How does an antibody grip a helical surface where acidic and basic side chains lie side by side, with hydrophobic ones among them? Burying a charge costs it the water around it, and a partner that attracts one residue may repel its neighbour. Our target, an ANR family transcriptional regulator from Morganellaceae, poses this problem.

Target sequence: MSVWVTVTSISLFLLILQEFDMSFIHYATTASIAERKGLFIEAHRNWLDAIRFARKEVNRKWAEGRADFCLKSSGGHRVQVNRQAV

Starting antibody Fv: VH: EVQLVESGGGLVKPGGSLRLSCAASGFTIYDYEMHWVRQTPEKRLEWVATIPPKTDNTYFPDSVKGRFTISRDNAKNSLYLQMNSLRAEDTAVYYCARKIPGYDDSNDDDMEVWGQGTTVTVSS VL: DIVMTQTPLSLSVTPGQPASISCKSSQRRRENSKYNYVNWYLQKPGQSPQLLIYYDSYRVSGVPDRFSGSGSGTDFTLKISRVEAEDVGVYYCMQSRGGPLTFGGGTKVEIK

The predicted pose of the binder on its target:
Amino acid sequence: MSVWVTVTSISLFLLILQEFDMSFIHYATTASIAERKGLFIEAHRNWLDAIRFARKEVNRKWAEGRADFCLKSSGGHRVQVNRQAV
Amino acid sequence: EVQLVESGGGLVKPGGSLRLSCAASGFTIYDYEMHWVRQTPEKRLEWVATIPPKTDNTYFPDSVKGRFTISRDNAKNSLYLQMNSLRAEDTAVYYCARKIPGYDDSNDDDMEVWGQGTTVTVSS
Amino acid sequence: DIVMTQTPLSLSVTPGQPASISCKSSQRRRENSKYNYVNWYLQKPGQSPQLLIYYDSYRVSGVPDRFSGSGSGTDFTLKISRVEAEDVGVYYCMQSRGGPLTFGGGTKVEIK
Repeated sequence: MSVWVTVTSISLFLLILQEFDMSFIHYATTASIAERKGLFIEAHRNWLDAIRFARKEVNRKWAEGRADFCLKSSGGHRVQVNRQAV
Repeated sequence: EVQLVESGGGLVKPGGSLRLSCAASGFTIYDYEMHWVRQTPEKRLEWVATIPPKTDNTYFPDSVKGRFTISRDNAKNSLYLQMNSLRAEDTAVYYCARKIPGYDDSNDDDMEVWGQGTTVTVSS
Repeated sequence: DIVMTQTPLSLSVTPGQPASISCKSSQRRRENSKYNYVNWYLQKPGQSPQLLIYYDSYRVSGVPDRFSGSGSGTDFTLKISRVEAEDVGVYYCMQSRGGPLTFGGGTKVEIK
């Protein structure tokens, strides 16, 4: 859930909105979770989605670096094994 | 089964308004990045609006910004496009689309889904 | 906005022969990034567009492996190693990194 459901301070909430694109945070968080689980193809795709919403260059470069790491960790290609519900 | 069904298209005069609806089934619309994409009579595809998952952030090209609004109603599992100040160049078939989710745990959902489209004609 | 220029406009292919569709973006990708954002769509006659390839080279589940995508710089390519009758329709590329999402003008593929 996003930080704006936390009613702690209007000033903090406005600062978060000013400093971050919440769509970037969603995709970067999803990618980070997948990365920690070792799901590197999944993480790579979500890092690419985060890049689309990165407003600040430092965030964009960071997400690109994580995407590169995840791509390398996946063996460099998407693996299509089977289409199954998990 | 994952499905998107658009409705609300019709004939409208320039300057008028229309509200398009997109009913989603087989998935929770709040959890996915959703788009409106239109296809002109010349068969060109044009992006119109995006609402990312789990946020109220919305994104539009300059051609429609300020005139169009995208929203969703999670209780009805539906996406909407409010179109105001319509122009002749807005004439198109409007598609609702769910972005491919990009993670392997939902391989049965590892596809982008488009509705059948609803036609909007803006003419005097 | 980034303009995506697709070539050819149409392509008539003998069944079983290869086909290649090109897209070129009007804007250089920043720092020659390898993070290409071109998706490829097929719109079969009478149908909505369907995604085949996303982020240059990720094939959607269920899309045959005769479809492959690649990109370098501003040049992106969809290849079909052996065209079949079910592959007819209009192919579109789309970019997603450079501001608004923009589509190419389409390439009509038909069987001769």

Every structure and binding outcome here is a computed prediction, and none comes from an experiment. Antibody residues are marked HC for heavy chain or LC for light chain and numbered sequentially along each; unmarked residues belong to the target. Each mutant is compared with the parent, the best design so far, which stays unless replaced.

Problem. HC Y30 in CDR-H1 has no lasting contact with the target, and LC S96 in CDR-L3 only grazes R52. What do HC Y30R and LC S96D do?

Solution. Predicted affinity is about the same. HC R30 finds no partner, while LC D96 forms a salt bridge with R52. The bridge may only repay the cost of shedding water, or the substitutions may offset each other.

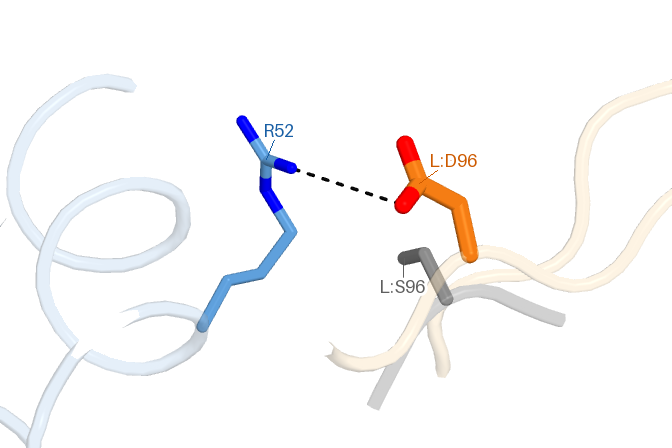
LC S96D beside R52, with the old side chain gray, the new one orange and the target blue. Dashes in these pictures mark polar contacts in a single prediction; a bond that most other predictions lack is treated as absent in the text.

Problem. HC N57 in CDR-H2 hydrogen-bonds to D21 and S23. LC Y58 in CDR-L2 hydrogen-bonds to H44 and rests against I41, R45 and R78. What follows from HC N57D with LC Y58H?

Solution. The mutant is predicted to bind about as tightly as the parent. HC D57 keeps the bond to S23, and LC H58 has no stable contact. The pose shifts and LC Y35 meets H44, which may compensate.

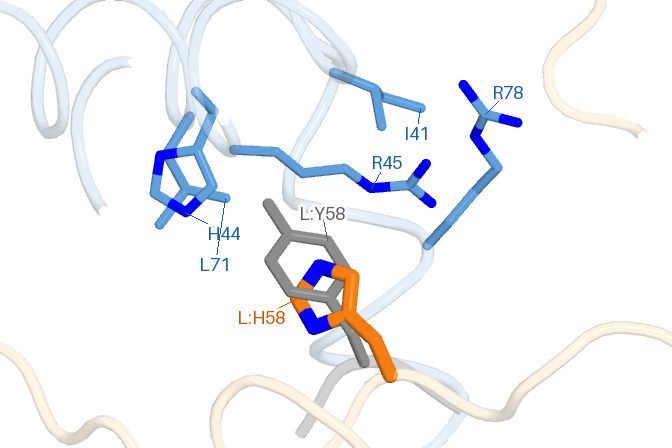
LC Y58H with I41, H44, R45 and R78.

Problem. HC P53 in CDR-H2 lies against H26 and Y27, and LC R97 in CDR-L3 forms a salt bridge with E64. How do HC P53W and LC R97I fare?

Solution. Predicted affinity falls, and the complex cannot be modelled reliably. Crowding by tryptophan and removal of the charge facing E64 are both plausible causes.

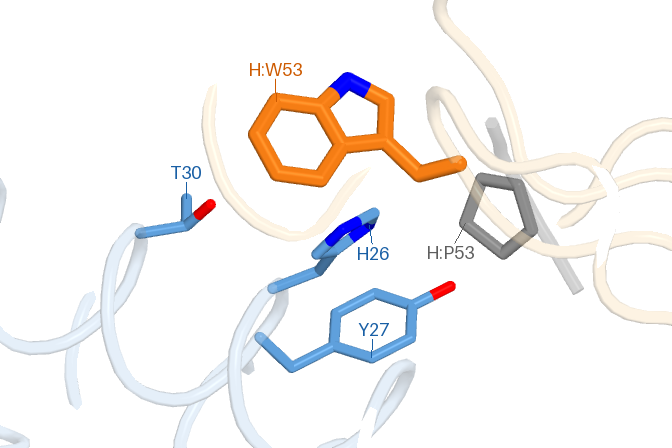
HC P53W with H26, Y27 and T30.

Problem. HC Y103 in CDR-H3 leans on E42, and LC S96 grazes R52. What if we combine HC Y103K with LC S96D?

Solution. Predicted affinity rises sharply, and this mutant becomes the parent. LC D96 again bridges to R52, while HC K103 lightly brushes E42 and R45. Elsewhere LC R30 reaches R60, and LC S33 bonds to E64. Since LC S96D brings no gain in its earlier pairing, the lysine probably matters, alone or with it. Its charge may suit E42, although no salt bridge appears there.

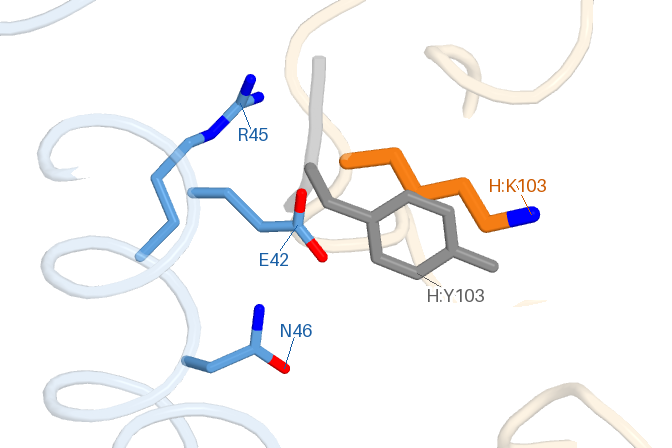
HC Y103K with E42, R45 and N46.

Problem. HC D108 in CDR-H3 has no regular target partner, while LC S33 in CDR-L1 hydrogen-bonds to E64. What comes of HC D108P and LC S33Q?

Solution. Predicted binding holds steady. LC Q33 merely skims R60 and E64, suggesting that the serine's hydrogen bond is dispensable.

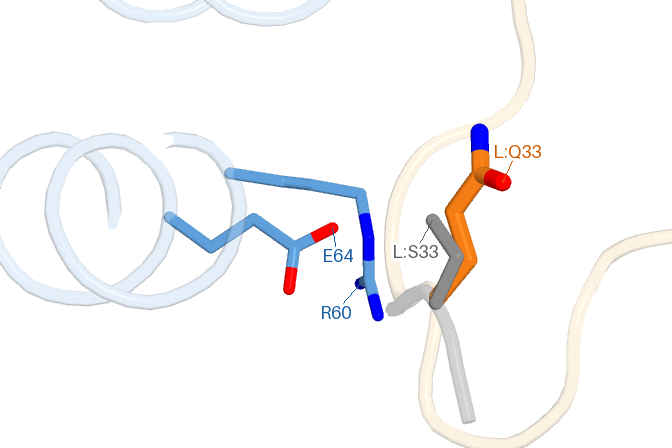
LC S33Q with R60 and E64.

Problem. HC Y59 in CDR-H2 hydrogen-bonds to D21 and S23 and sits against F53. LC G98 in CDR-L3 just reaches R52 and F53. What do you expect of HC Y59V with LC G98T?

Solution. This mutant is predicted to bind more weakly. Neither new residue holds a contact, and several CDR-L1 contacts disappear. Valine lacks tyrosine's reach and hydroxyl, a likely cost, though the threonine may also contribute.

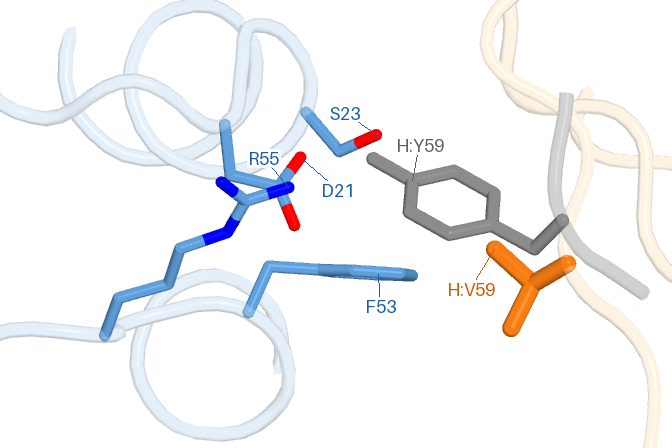
HC Y59V with D21, S23, F53 and R55.

Problem. HC K54 in CDR-H2 lies along H26, and HC S106 in CDR-H3 makes no persistent contact. What happens with HC K54S and HC S106G?

Solution. There is little change in predicted affinity. HC S54 scarcely reaches H26, but HC N57 gains a hydrogen bond to S23, perhaps balancing the loss.

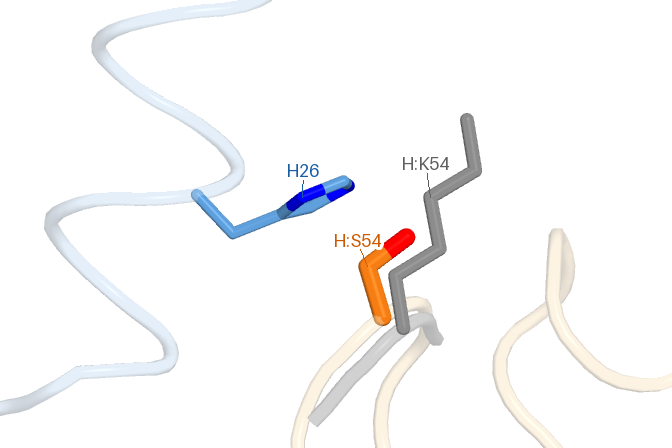
HC K54S beside H26.

Problem. In CDR-H3, HC G102 brushes E42, R45 and N46, and HC K103 brushes the first two. Where do HC G102E and HC K103Y take us?

Solution. Predicted affinity falls steeply. HC Y103 returns to E42. HC E102 makes a backbone hydrogen bond with N46 but brings its negative charge near D49. That repulsion and the loss of the lysine could both contribute.

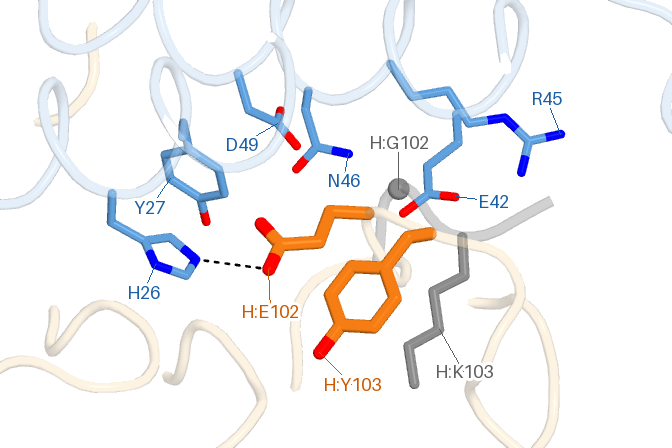
HC G102E and HC K103Y with E42, R45, N46 and D49.

Problem. HC P53 rests on H26 and Y27, while HC N57 now only skims D21, M22 and S23. What about HC P53Q with HC N57H?

Solution. Weaker binding is predicted. HC Q53 keeps both neighbours and adds a hydrogen bond to H26, and HC H57 settles against M22, while LC Y37 loses its bond to the L48 backbone. These contacts do not readily explain the fall; proline's rigidity may help shape the loop.

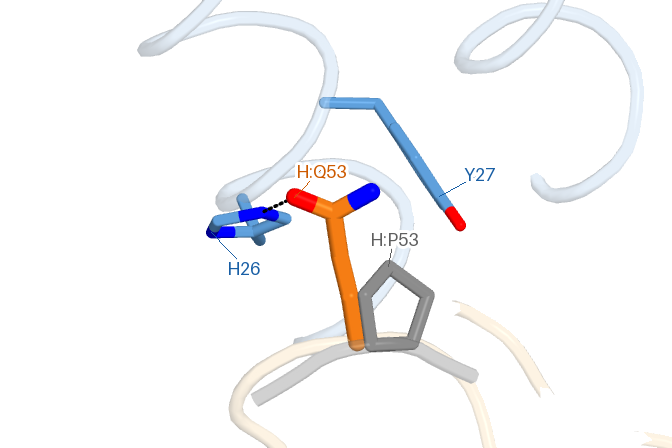
HC P53Q with H26 and Y27.

Problem. HC G102 lightly touches E42, R45 and N46, and HC D109, in the same loop, has no settled partner. How do HC G102R and HC D109E compare with the parent?

Solution. Predicted affinity falls. Yet HC R102 lies against R45 and N46 and forms a salt bridge with D49, so the contacts alone do not account for it. Perhaps the loop needs glycine's small size or backbone freedom.

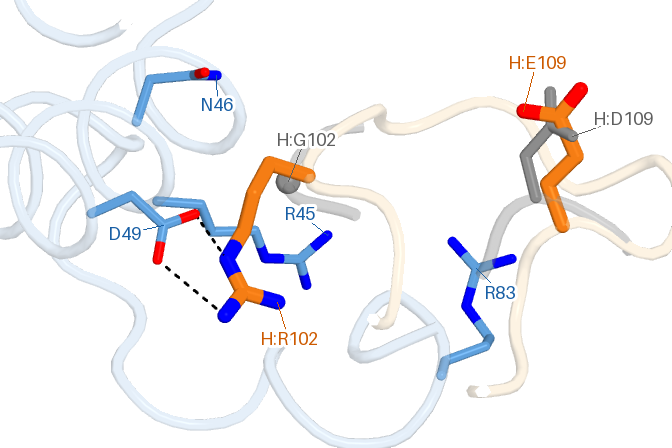
HC G102R and HC D109E with R45, N46, D49 and R83.

Problem. Take HC D109, with no lasting contact, and LC G98, at the edge of R52 and F53. What do HC D109E and LC G98D give?

Solution. The mutant is predicted to bind more weakly. Neither new side chain engages the target. Replacing glycine may disturb CDR-L3, but HC D109E, shared with the previous mutant, cannot be excluded.

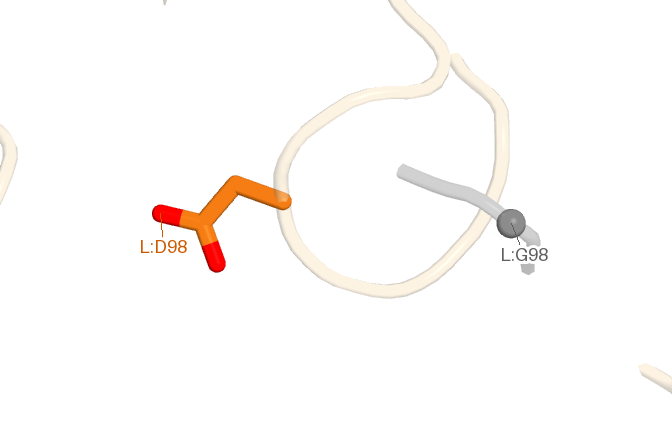
LC G98D, with the parent laid onto the new pose and no target residue near enough to draw.

Problem. HC K54 contacts H26, and LC R29 in CDR-L1 has no stable target contact. What is the effect of HC K54G with LC R29L?

Solution. Predicted affinity drops. HC G54 hardly reaches H26, LC L29 finds no partner, and LC R30 leaves R60. Because serine is tolerated at HC position 54, added flexibility or a disturbed CDR-L1 seems a likelier cause than the missing lysine.

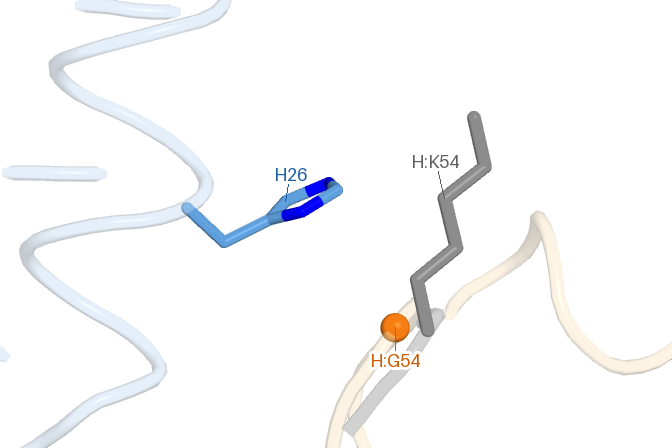
HC K54G beside H26.

Problem. HC K99 in CDR-H3 forms a salt bridge with D49 while lying against the like-charged R52. LC R30 in CDR-L1 similarly lies against R60. What do HC K99W and LC R30W do?

Solution. Much weaker binding is predicted, with no trustworthy model of the complex. Any relief of repulsion is probably outweighed by losing the partner for D49 or by the bulk of the rings.

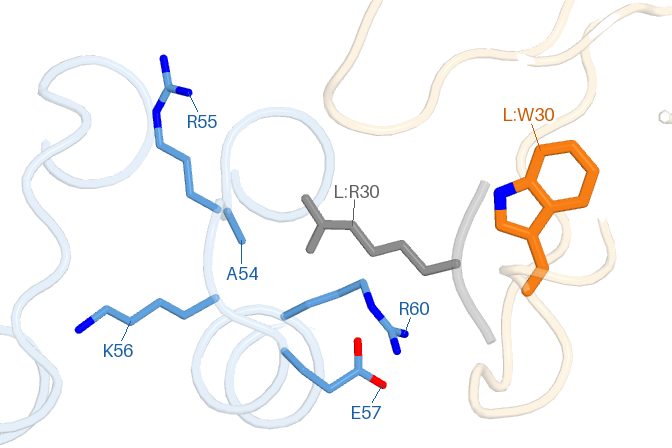
LC R30W with R55, K56, E57 and R60.

Problem. HC G102 grazes E42, R45 and N46, while LC V60 in CDR-L2 holds no contact. How does HC G102E fare alongside LC V60H?

Solution. Predicted affinity falls. HC E102 again makes a backbone hydrogen bond with N46, and LC H60 stays unengaged. Loss of glycine is again the suspect. The fall is smaller than when HC K103Y accompanies HC G102E, which supports a role for that lysine.

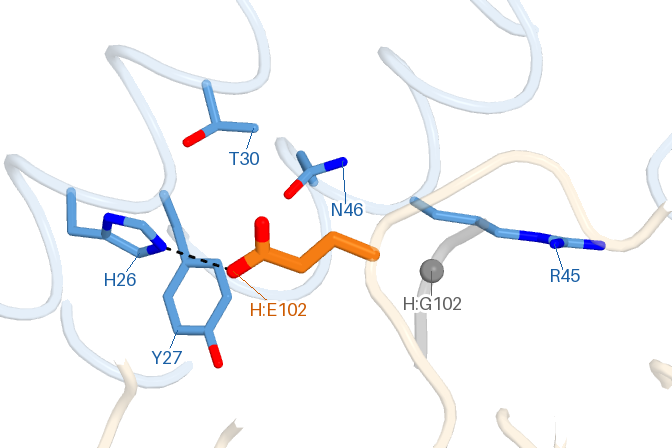
HC G102E with H26, Y27, R45 and N46.

Problem. HC D104 in CDR-H3 sits against I41, and LC G98 skims R52 and F53. What follows from HC D104N and LC G98A?

Solution. This mutant is predicted to bind more weakly. The pose shifts, HC N104 meets E42, LC A98 has no steady partner, and LC R30 and LC S33 lose contacts. Threonine, aspartate and alanine at LC position 98 all accompany a fall, suggesting a preference for glycine, though none is tested alone.

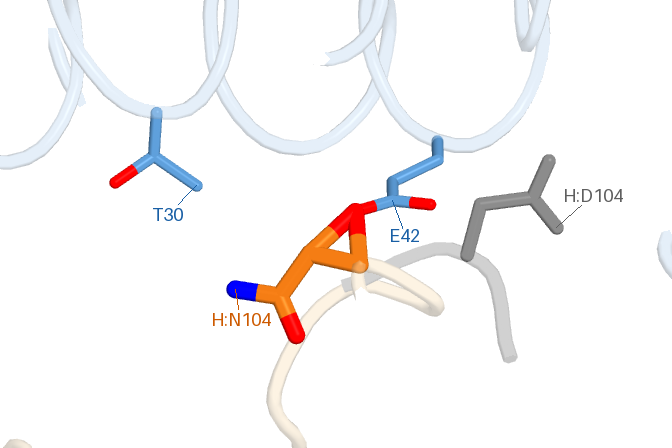
HC D104N with T30 and E42, the parent laid onto the new pose.

Problem. HC Y59 bonds to D21 and S23 and touches F53; HC K99 pairs with D49 beside R52. What do you expect from HC Y59F and HC K99E?

Solution. Predicted affinity falls sharply, and no dependable pose emerges. Phenylalanine lacks the hydrogen-bonding hydroxyl, and glutamate would face the acidic D49. Either could be responsible, though both mutants that replace HC K99 suffer large losses.

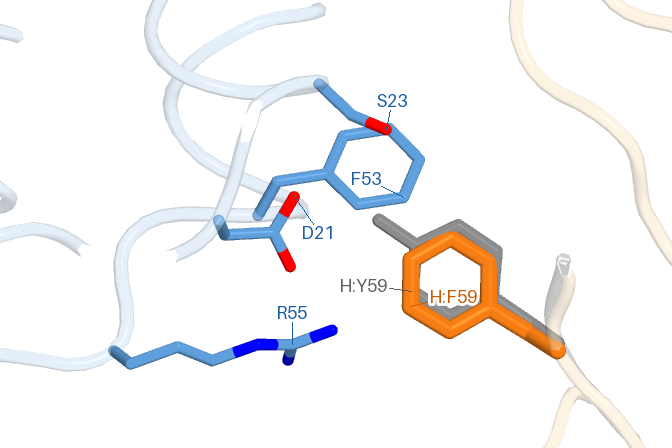
HC Y59F, laid onto the parent's pose, with D21, S23, F53 and R55.

Problem. HC D110 in CDR-H3 forms a salt bridge with R45. LC Y37 in CDR-L1 hydrogen-bonds to the L48 backbone and lies against L48 and R52. What do you expect from HC D110Y and LC Y37F?

Solution. The mutant is predicted to bind more tightly and becomes the parent. HC Y110 rests against R45 and hydrogen-bonds to it. LC F37 covers L48, I51 and R52, while LC Y35 gains I51 and LC Y55 closes against R52. Broader aromatic packing may outweigh the lost polar interactions, but we cannot divide the credit.

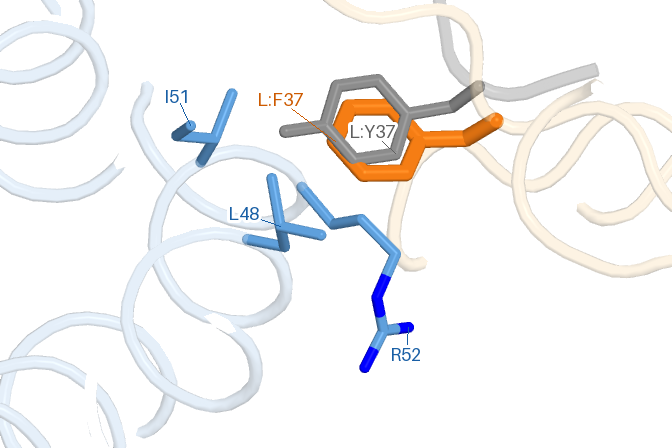
LC Y37F with L48, I51 and R52.

Problem. HC G102 still brushes E42, R45 and N46, and LC Y58 now bonds to H44 and touches L48 and Q80. What happens with HC G102R and LC Y58A?

Solution. Predicted affinity falls. In a shifted pose, HC R102 bridges to E42, LC A58 retains only Q80, and LC Y55 lets go of R52. The missing ring may matter, but the result also fits a need for glycine at HC position 102.

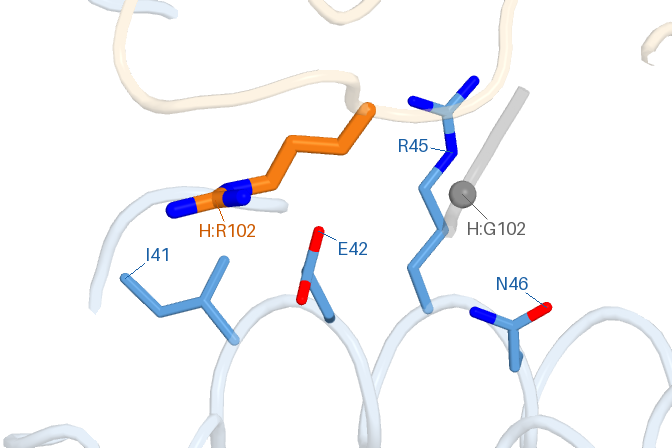
HC G102R with I41, E42, R45 and N46.

The best design overall carries HC Y103K, HC D110Y, LC Y37F and LC S96D. It is predicted to bind much more tightly than the start, with moderate confidence in its modelled interface.

Final sequence: VH: EVQLVESGGGLVKPGGSLRLSCAASGFTIYDYEMHWVRQTPEKRLEWVATIPPKTDNTYFPDSVKGRFTISRDNAKNSLYLQMNSLRAEDTAVYYCARKIPGKDDSNDDYMEVWGQGTTVTVSS VL: DIVMTQTPLSLSVTPGQPASISCKSSQRRRENSKYNFVNWYLQKPGQSPQLLIYYDSYRVSGVPDRFSGSGSGTDFTLKISRVEAEDVGVYYCMQDRGGPLTFGGGTKVEIK

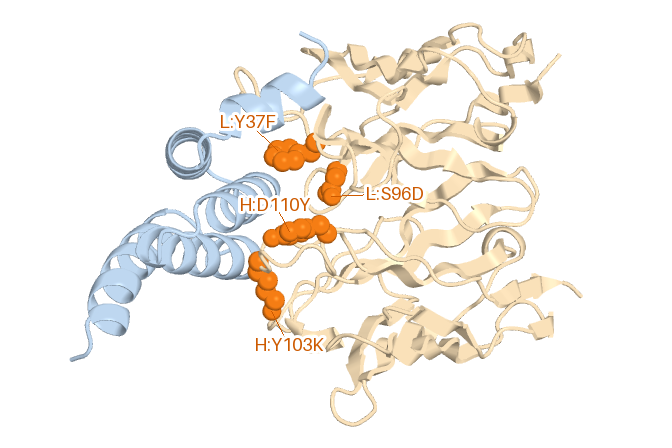
The final complex, with the target pale blue, the antibody pale orange and the substituted side chains as orange spheres.

What, then, does this target want? The predictions favor matched charges at the centre: acids at HC E33 and LC D96 for R52, and a base at HC K99 for D49. They also favor lysine over tyrosine at HC position 103, near E42. Around these they favor aromatic rings, with LC Y35, LC F37 and LC Y55 over the patch formed by L48, I51 and R52, and HC Y110 against R45. In CDR-H2 they favor keeping HC P53 against H26 and Y27, and HC Y59 for its ring at F53 and its bonds to D21 and S23.

The predictions tolerate glutamine at LC position 33 and serine at HC position 54. They disfavor a bulky ring or an acid in place of HC K99, and every replacement tried for HC G102 or LC G98, even when it adds a salt bridge. Because the substitutions come in pairs, each of these preferences remains an inference.